# Nanobody swaps against a bacterial cupin type-2 domain-containing protein

A tryptophan in a loop marked the site on this target, a bacterial cupin type-2 domain-containing protein. The site also offered nonpolar strand residues, several basic side chains and two loop prolines.

Target sequence: MEIIKMDQLKGTERWEGITVKKILKNEDTQVMNLVLQPGDKVPEHSVPVNVFFYIVEGKGTLRIGDEKKVVEAKDIIPCTPNTKMSLQADQGEKFVVLNIKTPSL

Starting nanobody: QVQLQESGGGVVGPGGSLRLACAFSGRTFSDYLIAWFRQTPGEERDFVAAINWKGNRASYGDFVEGRFTITRDNAKNTVNLQMNFLKPEDTADYYCAAVDVDFGLYGYDYWGQGTQVTVSS

In silico complex, binder last:
Amino acid sequence: MEIIKMDQLKGTERWEGITVKKILKNEDTQVMNLVLQPGDKVPEHSVPVNVFFYIVEGKGTLRIGDEKKVVEAKDIIPCTPNTKMSLQADQGEKFVVLNIKTPSL
Amino acid sequence: QVQLQESGGGVVGPGGSLRLACAFSGRTFSDYLIAWFRQTPGEERDFVAAINWKGNRASYGDFVEGRFTITRDNAKNTVNLQMNFLKPEDTADYYCAAVDVDFGLYGYDYWGQGTQVTVSS
């Protein structure tokens, strides 16, 4: 049984201080952990597969298509293929999410 | 550094066919999912089709179903879009785009210059 401990992974810095950690990838599932510092933003983008987010820690704002919502730990937010999405951490706290793609890219 | 070059556009009558090609260079092709988009003046780009890095999984925009086929040749670093049963509403500039399969949160980082498809009625 493999156990992946997100806090022990180094990750790669993107968008001026956002850490992206590759958690797992196979043909059916791709999981990334995103660590946003307060106020950090993942810019608007889309991909041609189903995506969902699981909020691990903190609060932030997700934009999915034309909808914008404040989300918090334990929330699950789906995003259908080719729908624009962006994320922003609240100013006062770290925002940690999983991004899950099914299938993988 | 990645470069995408479209070709194969042109003018065709309703019900006709065209085959678009997208040539990829500058980095390792198998690190990228390739997609086609189209755009008419004054509108946002519409998703047409995408093909995964292995070439064994394709997806299509709702308007495409049954008429277009995307294929990929990793030995030649190309993606093709076979377009059949063309309608006047398919008239647009067609763009290929690439997204890194490991960091899909960047969206499509690289775009070609486009190739015009015109379906005259």

All structures and binding effects here were predictions, and experiments might show otherwise. Numbering is sequential along each chain and follows no antibody scheme.

In the starting binder, CDR3 touched target Trp15, Val20, Met32 and Leu34 and paired with target Lys22 and Lys25. Binder Leu33, Phe47 and Ala50 gathered around target Pro48, CDR2 reached target Glu27 and Pro103, and framework Glu44 paired with target Lys84. Each step was made on the running best and compared with it.

## Step 1: p.Phe103Gln/p.Gly107Ser

With p.Phe103Gln/p.Gly107Ser in CDR3, predicted binding was reduced. Binder Phe103 had lain against target Val20 and Lys22, whereas glutamine hydrogen-bonded to target Arg14. Serine rested on target His45, which glycine had only grazed. Lost nonpolar contact may have outweighed these gains, but neither swap was tested alone.

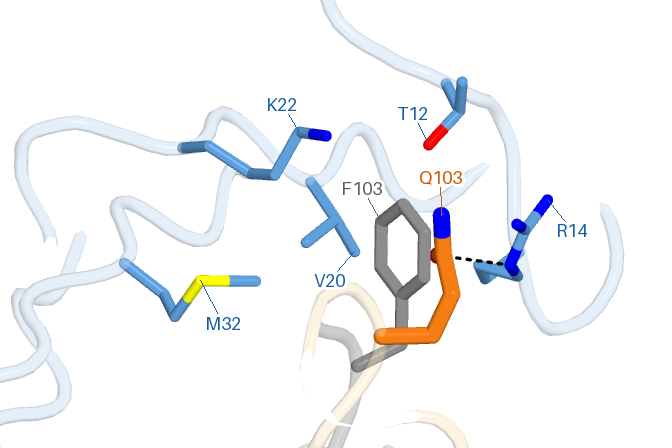
The swap p.Phe103Gln is shown with the old side chain gray, the new one orange, and target residues including Arg14, Val20 and Lys22 blue. Dashes in these pictures mark polar contacts in a single prediction; the text follows the consensus of the predictions, so the two can differ.

## Step 2: p.Leu33Ala/p.Arg57His/p.Phe103His

The combination p.Leu33Ala/p.Arg57His/p.Phe103His ranked far worse. It altered all three CDRs, where Leu33 had touched target Pro48 and Leu105, Arg57 target Glu27 and Pro103, and Phe103 target Val20 and Lys22. The variant could not be placed reliably, so its contacts were unknown.

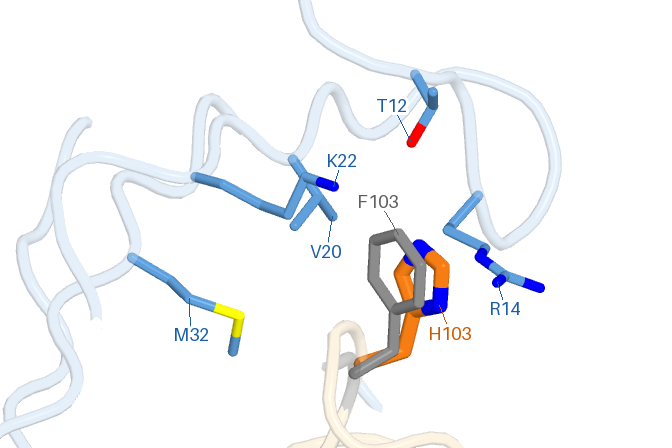
Binder p.Phe103His appears with target Arg14, Val20 and Lys22.

## Step 3: p.Leu33Trp

The modelled interface deteriorated sharply with p.Leu33Trp in CDR1. Tryptophan kept leucine's contacts with target Pro48 and Leu105 and added Val49. However, binder Phe47 and Ala50 left target Pro48, and binder Asp102 stopped resting on target Lys22. The bulky ring probably wedged the surfaces apart.

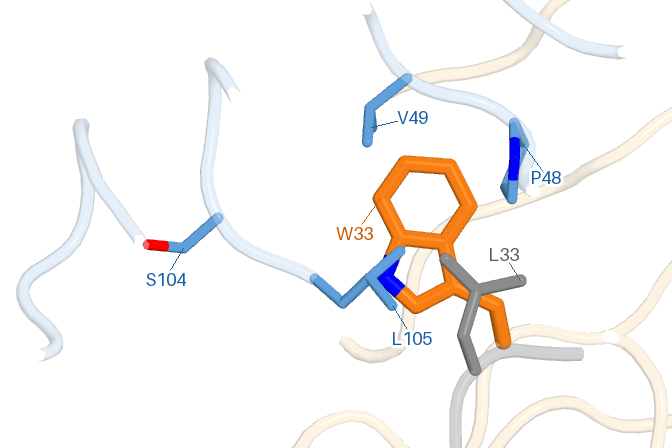
Target Pro48, Val49 and Leu105 are drawn around p.Leu33Trp.

## Step 4: p.Leu33Phe/p.Val101Ile

The pair p.Leu33Phe/p.Val101Ile was expected to reduce affinity greatly. Both original residues had touched target Leu105, and the backbone of CDR3 Val101 had hydrogen-bonded to target Lys25 and Gln30. Both replacements were larger, suggesting crowding, although no dependable pose emerged to confirm it.

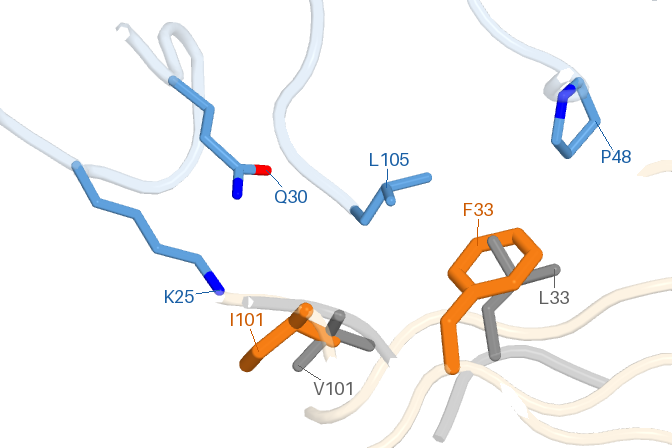
Binder p.Leu33Phe/p.Val101Ile appears with target Lys25, Gln30, Pro48 and Leu105.

## Step 5: p.Tyr106His

Predicted binding was essentially unchanged by p.Tyr106His in CDR3, and the swap was not kept. Histidine lay against target Trp15 as tyrosine had, suggesting that this contact did not require tyrosine. Binder Phe103 gained a backbone hydrogen bond to target Lys101, and binder Leu105 reached target Val20, without net benefit.

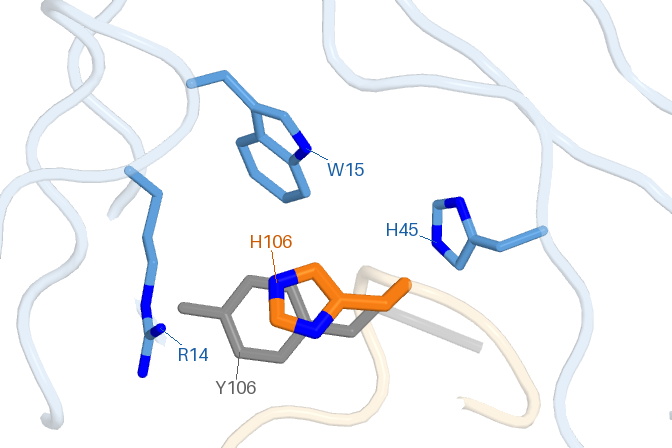
Target Arg14, Trp15 and His45 accompany p.Tyr106His.

## Step 6: p.Leu105Arg

The CDR3 swap p.Leu105Arg ranked worse. Leucine had nestled against target Trp15, Met32 and Leu34, its backbone hydrogen-bonded to His45. Arginine instead lay beside target Arg14, apparently trading a nonpolar fit for repulsion between positive charges.

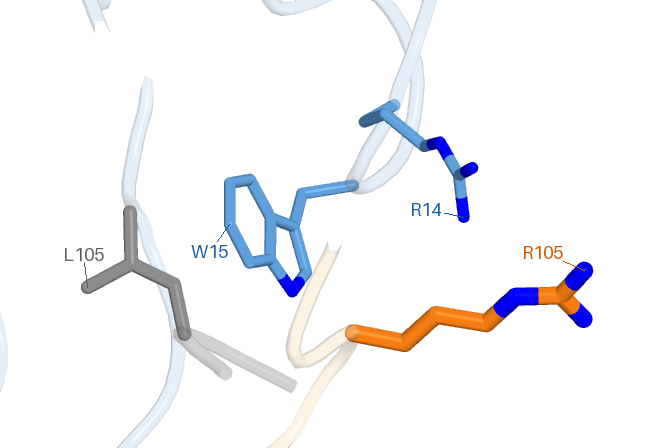
Binder p.Leu105Arg appears with target Arg14 and Trp15, the old binder overlaid on the new pose.

## Step 7: p.Arg57Glu/p.Gly107Arg

Predicted binding fell steeply with p.Arg57Glu/p.Gly107Arg. CDR2 Arg57 had hydrogen-bonded to the backbone of target Glu27 and touched Pro103, while CDR3 Gly107 had skimmed target His45 and Ser46. With no trustworthy pose, an acid near target Glu27 and extra bulk in CDR3 both remained possible causes.

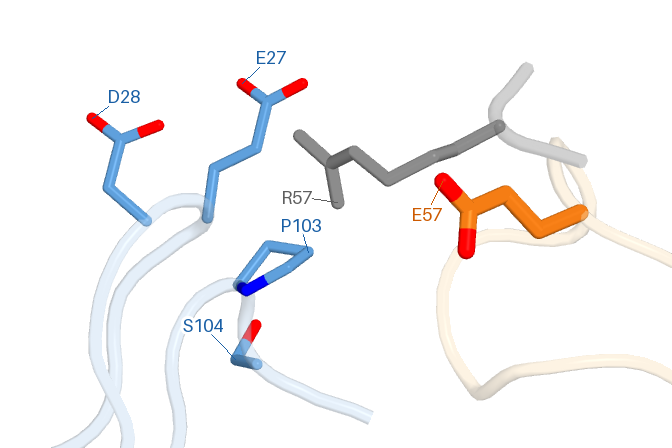
Target Glu27, Asp28 and Pro103 are drawn around p.Arg57Glu.

## Step 8: p.Leu33Gly

On its own, p.Leu33Gly ranked far worse, and the binder's placement became uncertain. Glycine removed the CDR1 side chain that had met target Pro48 and Leu105, and may have loosened the loop. Alongside the tryptophan result, this suggested a need for intermediate size.

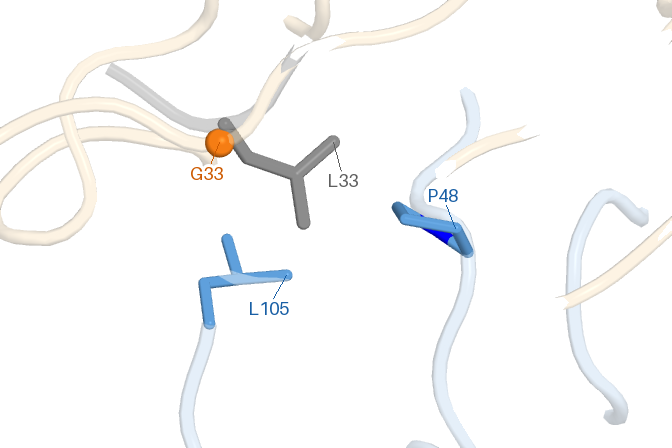
Binder p.Leu33Gly appears with target Pro48 and Leu105.

## Step 9: p.Phe103Trp/p.Leu105Val

The modelled interface improved with p.Phe103Trp/p.Leu105Val in CDR3, which replaced the start as the running best. Tryptophan kept target Lys22 and met Thr12 and Arg14 in place of Val20. Valine gave up target Trp15 but retained Met32, Leu34 and the backbone bond to His45. A broader ring and a smaller neighbour may have suited each other, though their contributions were not separated.

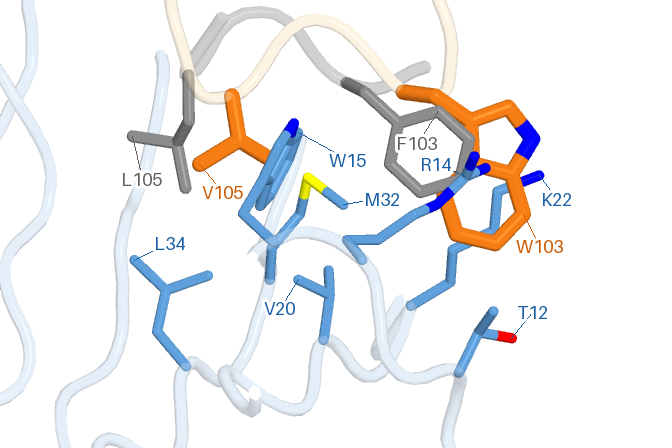
Target Thr12, Arg14, Lys22, Met32 and Leu34 accompany p.Phe103Trp/p.Leu105Val.

## Step 10: p.Asp102Glu

The CDR3 swap p.Asp102Glu ranked about the same and was not carried forward. In the running best, aspartate leaned on target Lys22 and formed a salt bridge with Lys25. The longer glutamate bridged both lysines, suggesting that either acid suited this basic patch.

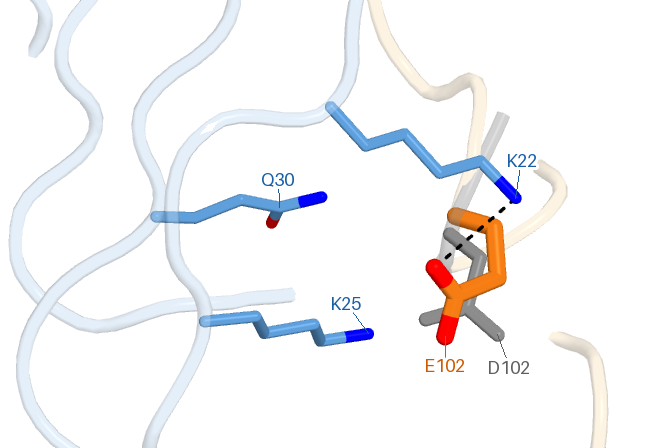
Binder p.Asp102Glu appears with target Lys22, Lys25 and Gln30.

## Step 11: p.Val101Glu/p.Asp102Thr

Together, p.Val101Glu/p.Asp102Thr were expected to reduce affinity severely. They moved the CDR3 acid from the position paired with target Lys25 to one that had touched nonpolar target Leu105. Either change could have been costly, and no reliable complex was available to distinguish them.

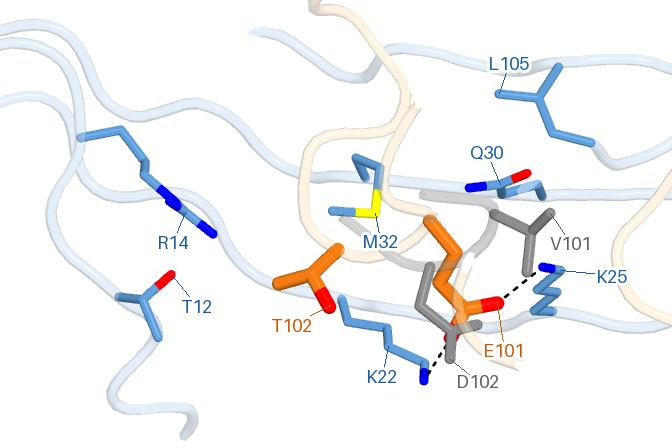
Target Lys22, Lys25, Gln30 and Leu105 accompany p.Val101Glu/p.Asp102Thr.

## Step 12: p.Lys54Arg/p.Tyr108Gly

Predicted binding was reduced by p.Lys54Arg/p.Tyr108Gly. Arginine preserved the CDR2 salt bridge to target Glu27, while glycine lost CDR3 Tyr108's faint contact with target Ser46 and Pro48. Binder Val105 left target Met32 and Leu34, and binder Glu44 approached the target's own Glu44. These shifts perhaps outweighed new contacts from binder Trp103 to target Met32 and from binder Asp102's backbone to target Gln30.

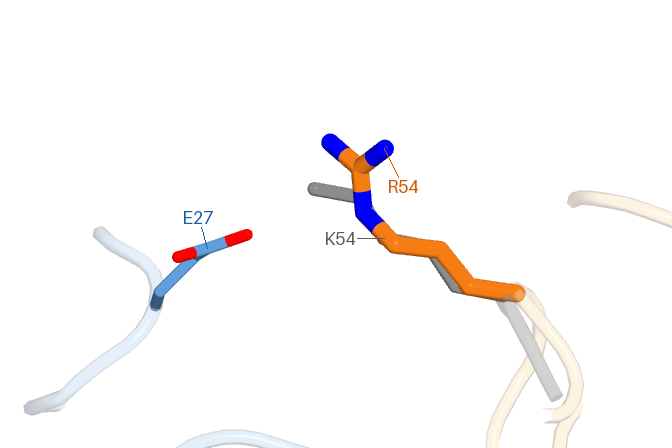
Binder p.Lys54Arg is drawn beside target Glu27.

## Step 13: p.Asp102Tyr

The modelled interface deteriorated with p.Asp102Tyr. Tyrosine lay along target Lys22 and Lys25 but could not replace aspartate's salt bridge. Binder Val101 also exchanged its backbone bond to target Lys25 for simple packing. Since glutamate had been tolerated, losing the charge was a likely cause.

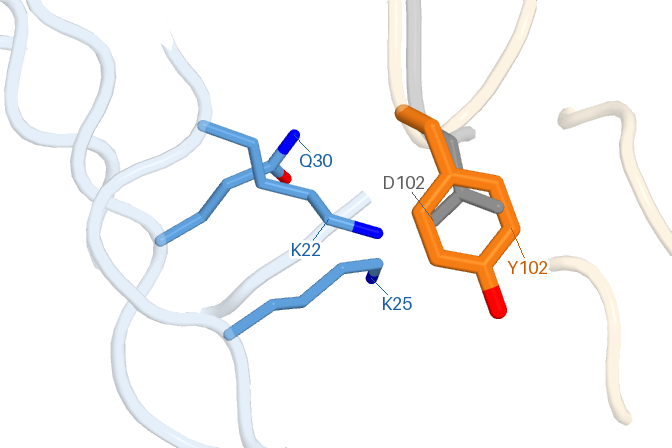
Target Lys22, Lys25 and Gln30 are drawn around p.Asp102Tyr.

## Step 14: p.Leu33Pro/p.Gly104Val

The pair p.Leu33Pro/p.Gly104Val ranked far worse and yielded no credible pose. Proline replaced the CDR1 leucine that had met target Pro48, and valine replaced a CDR3 glycine that had brushed target Lys101 and Leu105. Both restrict backbone geometry, so either could have distorted its loop.

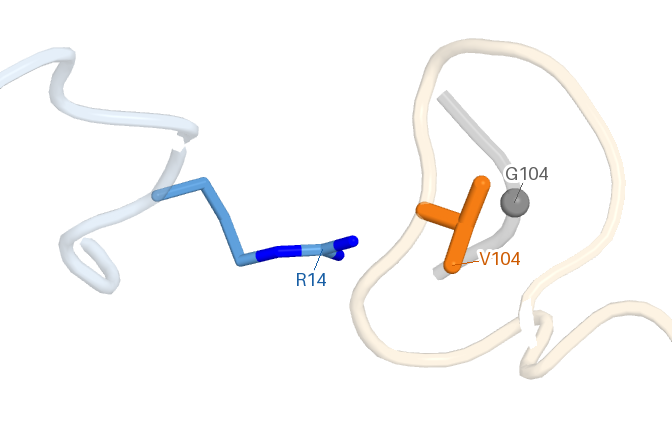
Binder p.Gly104Val appears with target Arg14.

## Step 15: p.Val101Arg/p.Trp103Phe

In CDR3, p.Val101Arg/p.Trp103Phe was expected to reduce affinity. Arginine kept valine's backbone bonds and its contact with target Leu105, but brought positive charge near target Lys25. Phenylalanine held target Arg14 and Lys22 while losing Thr12. Repulsion was a plausible cause, though not an isolated one.

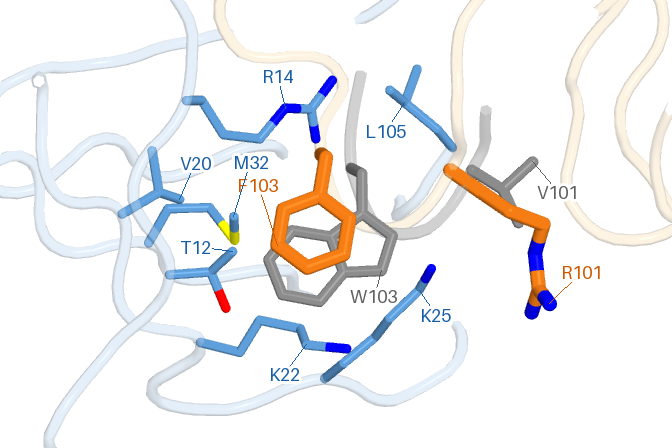
Target Arg14, Lys22, Lys25 and Leu105 accompany p.Val101Arg/p.Trp103Phe.

## Step 16: p.Arg57Met

Predicted binding was greatly reduced by p.Arg57Met in CDR2. In the running best, arginine rested on target Pro103 and hydrogen-bonded to the backbone of target Ser104. Methionine preserved only the packing, which implied that arginine's charged, hydrogen-bonding tip mattered.

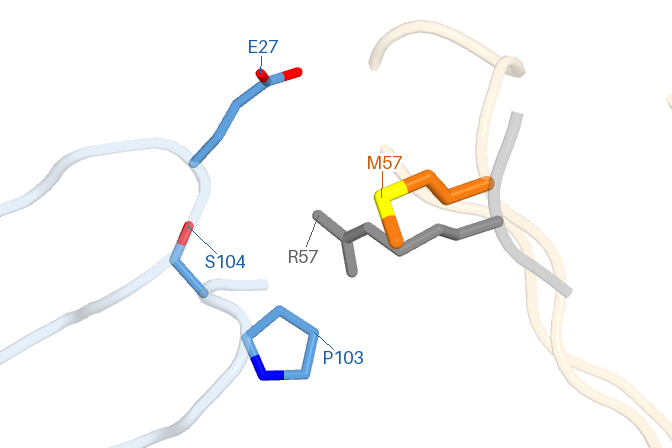
Binder p.Arg57Met appears with target Glu27, Pro103 and Ser104.

## Step 17: p.Val101Leu

With p.Val101Leu in CDR3, the modelled interface deteriorated sharply. Leucine still touched target Leu105 and kept the backbone bond to Lys25, but lost the one to Gln30. Binder Asp102 lost its salt bridge to target Lys25, and binder Val105 left target Leu34. The longer, differently branched side chain probably displaced the loop.

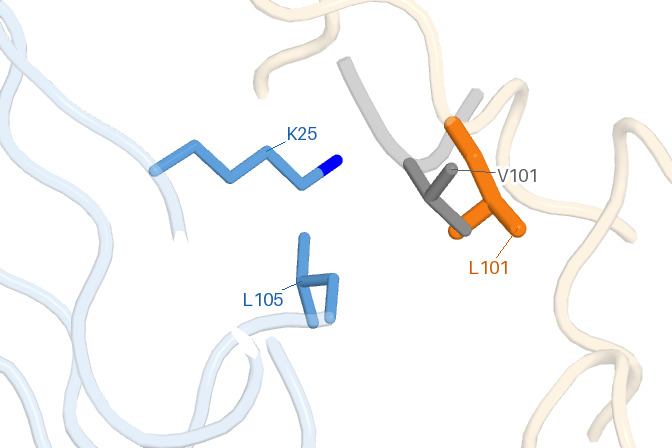
Target Lys25 and Leu105 are drawn around p.Val101Leu.

## Step 18: p.Val99Leu

The CDR3 swap p.Val99Leu was expected to enhance affinity and joined the running best. Valine had touched only target Leu105, whereas leucine also reached Val47, apparently filling spare nonpolar space. Binder Trp103 additionally gained contact with target Met32.

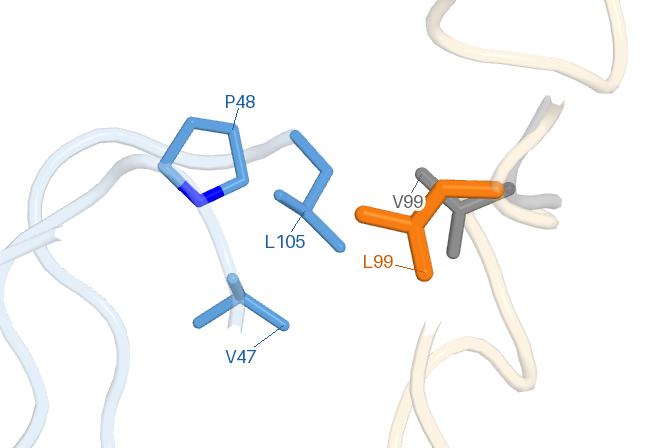
Binder p.Val99Leu appears with target Val47, Pro48 and Leu105.

## Step 19: p.Trp103Phe/p.Tyr106Leu/p.Asp109Ala

Predicted binding improved with p.Trp103Phe/p.Tyr106Leu/p.Asp109Ala in CDR3, and all three were kept. Phenylalanine retained target Val20 and Lys22 but gave up Thr12, Arg14 and Met32. Leucine retained target Arg14 and Trp15 but lost Val42. Neither residue at binder position 109 made a lasting contact, and binder Val105 lost its backbone bond to target His45. The contacts did not explain the gain.

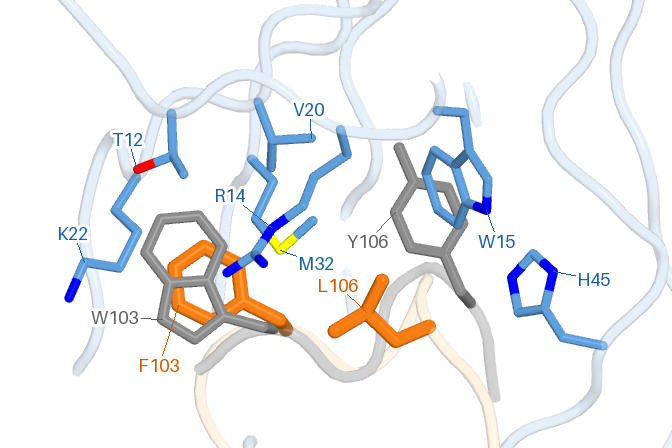
Target Arg14, Trp15, Val20 and Lys22 accompany p.Trp103Phe/p.Tyr106Leu.

## The resulting design: p.Val99Leu/p.Leu105Val/p.Tyr106Leu/p.Asp109Ala

The overall best came from step 19. It ranked far better than the start, with a confidently predicted interface and binder position 103 back at phenylalanine.

Final nanobody: QVQLQESGGGVVGPGGSLRLACAFSGRTFSDYLIAWFRQTPGEERDFVAAINWKGNRASYGDFVEGRFTITRDNAKNTVNLQMNFLKPEDTADYYCAALDVDFGVLGYAYWGQGTQVTVSS

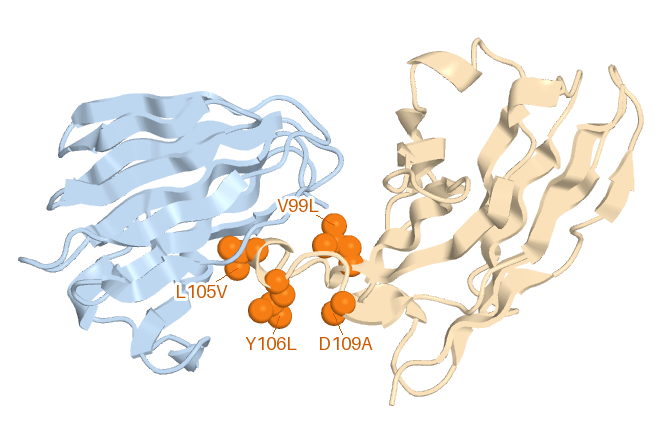
The whole complex is shown with the target pale blue, the binder pale orange, and side chains differing from the start as orange spheres.

## What the predictions favored

The predictions favored a medium-sized nonpolar residue at binder position 33, where leucine met target Pro48 alongside binder Phe47 and Ala50. They also favored arginine at 57 beside target Glu27 and Pro103. In CDR3, they preferred leucine at 99 reaching target Val47, compact valine at 101 with its backbone bonded to target Lys25 and Gln30, and an acid at 102 facing target Lys22 and Lys25.

The better designs carried phenylalanine or tryptophan at binder position 103 and an aliphatic residue at 105 against target Met32 and Leu34. Position 106 was more permissive, meeting target Trp15 with tyrosine, histidine or leucine.

Single swaps argued against glycine or tryptophan at binder position 33, methionine at 57, leucine at 101, tyrosine at 102 and arginine at 105. Added nonpolar bulk was best placed where it reached new target surface without disturbing neighbouring contacts.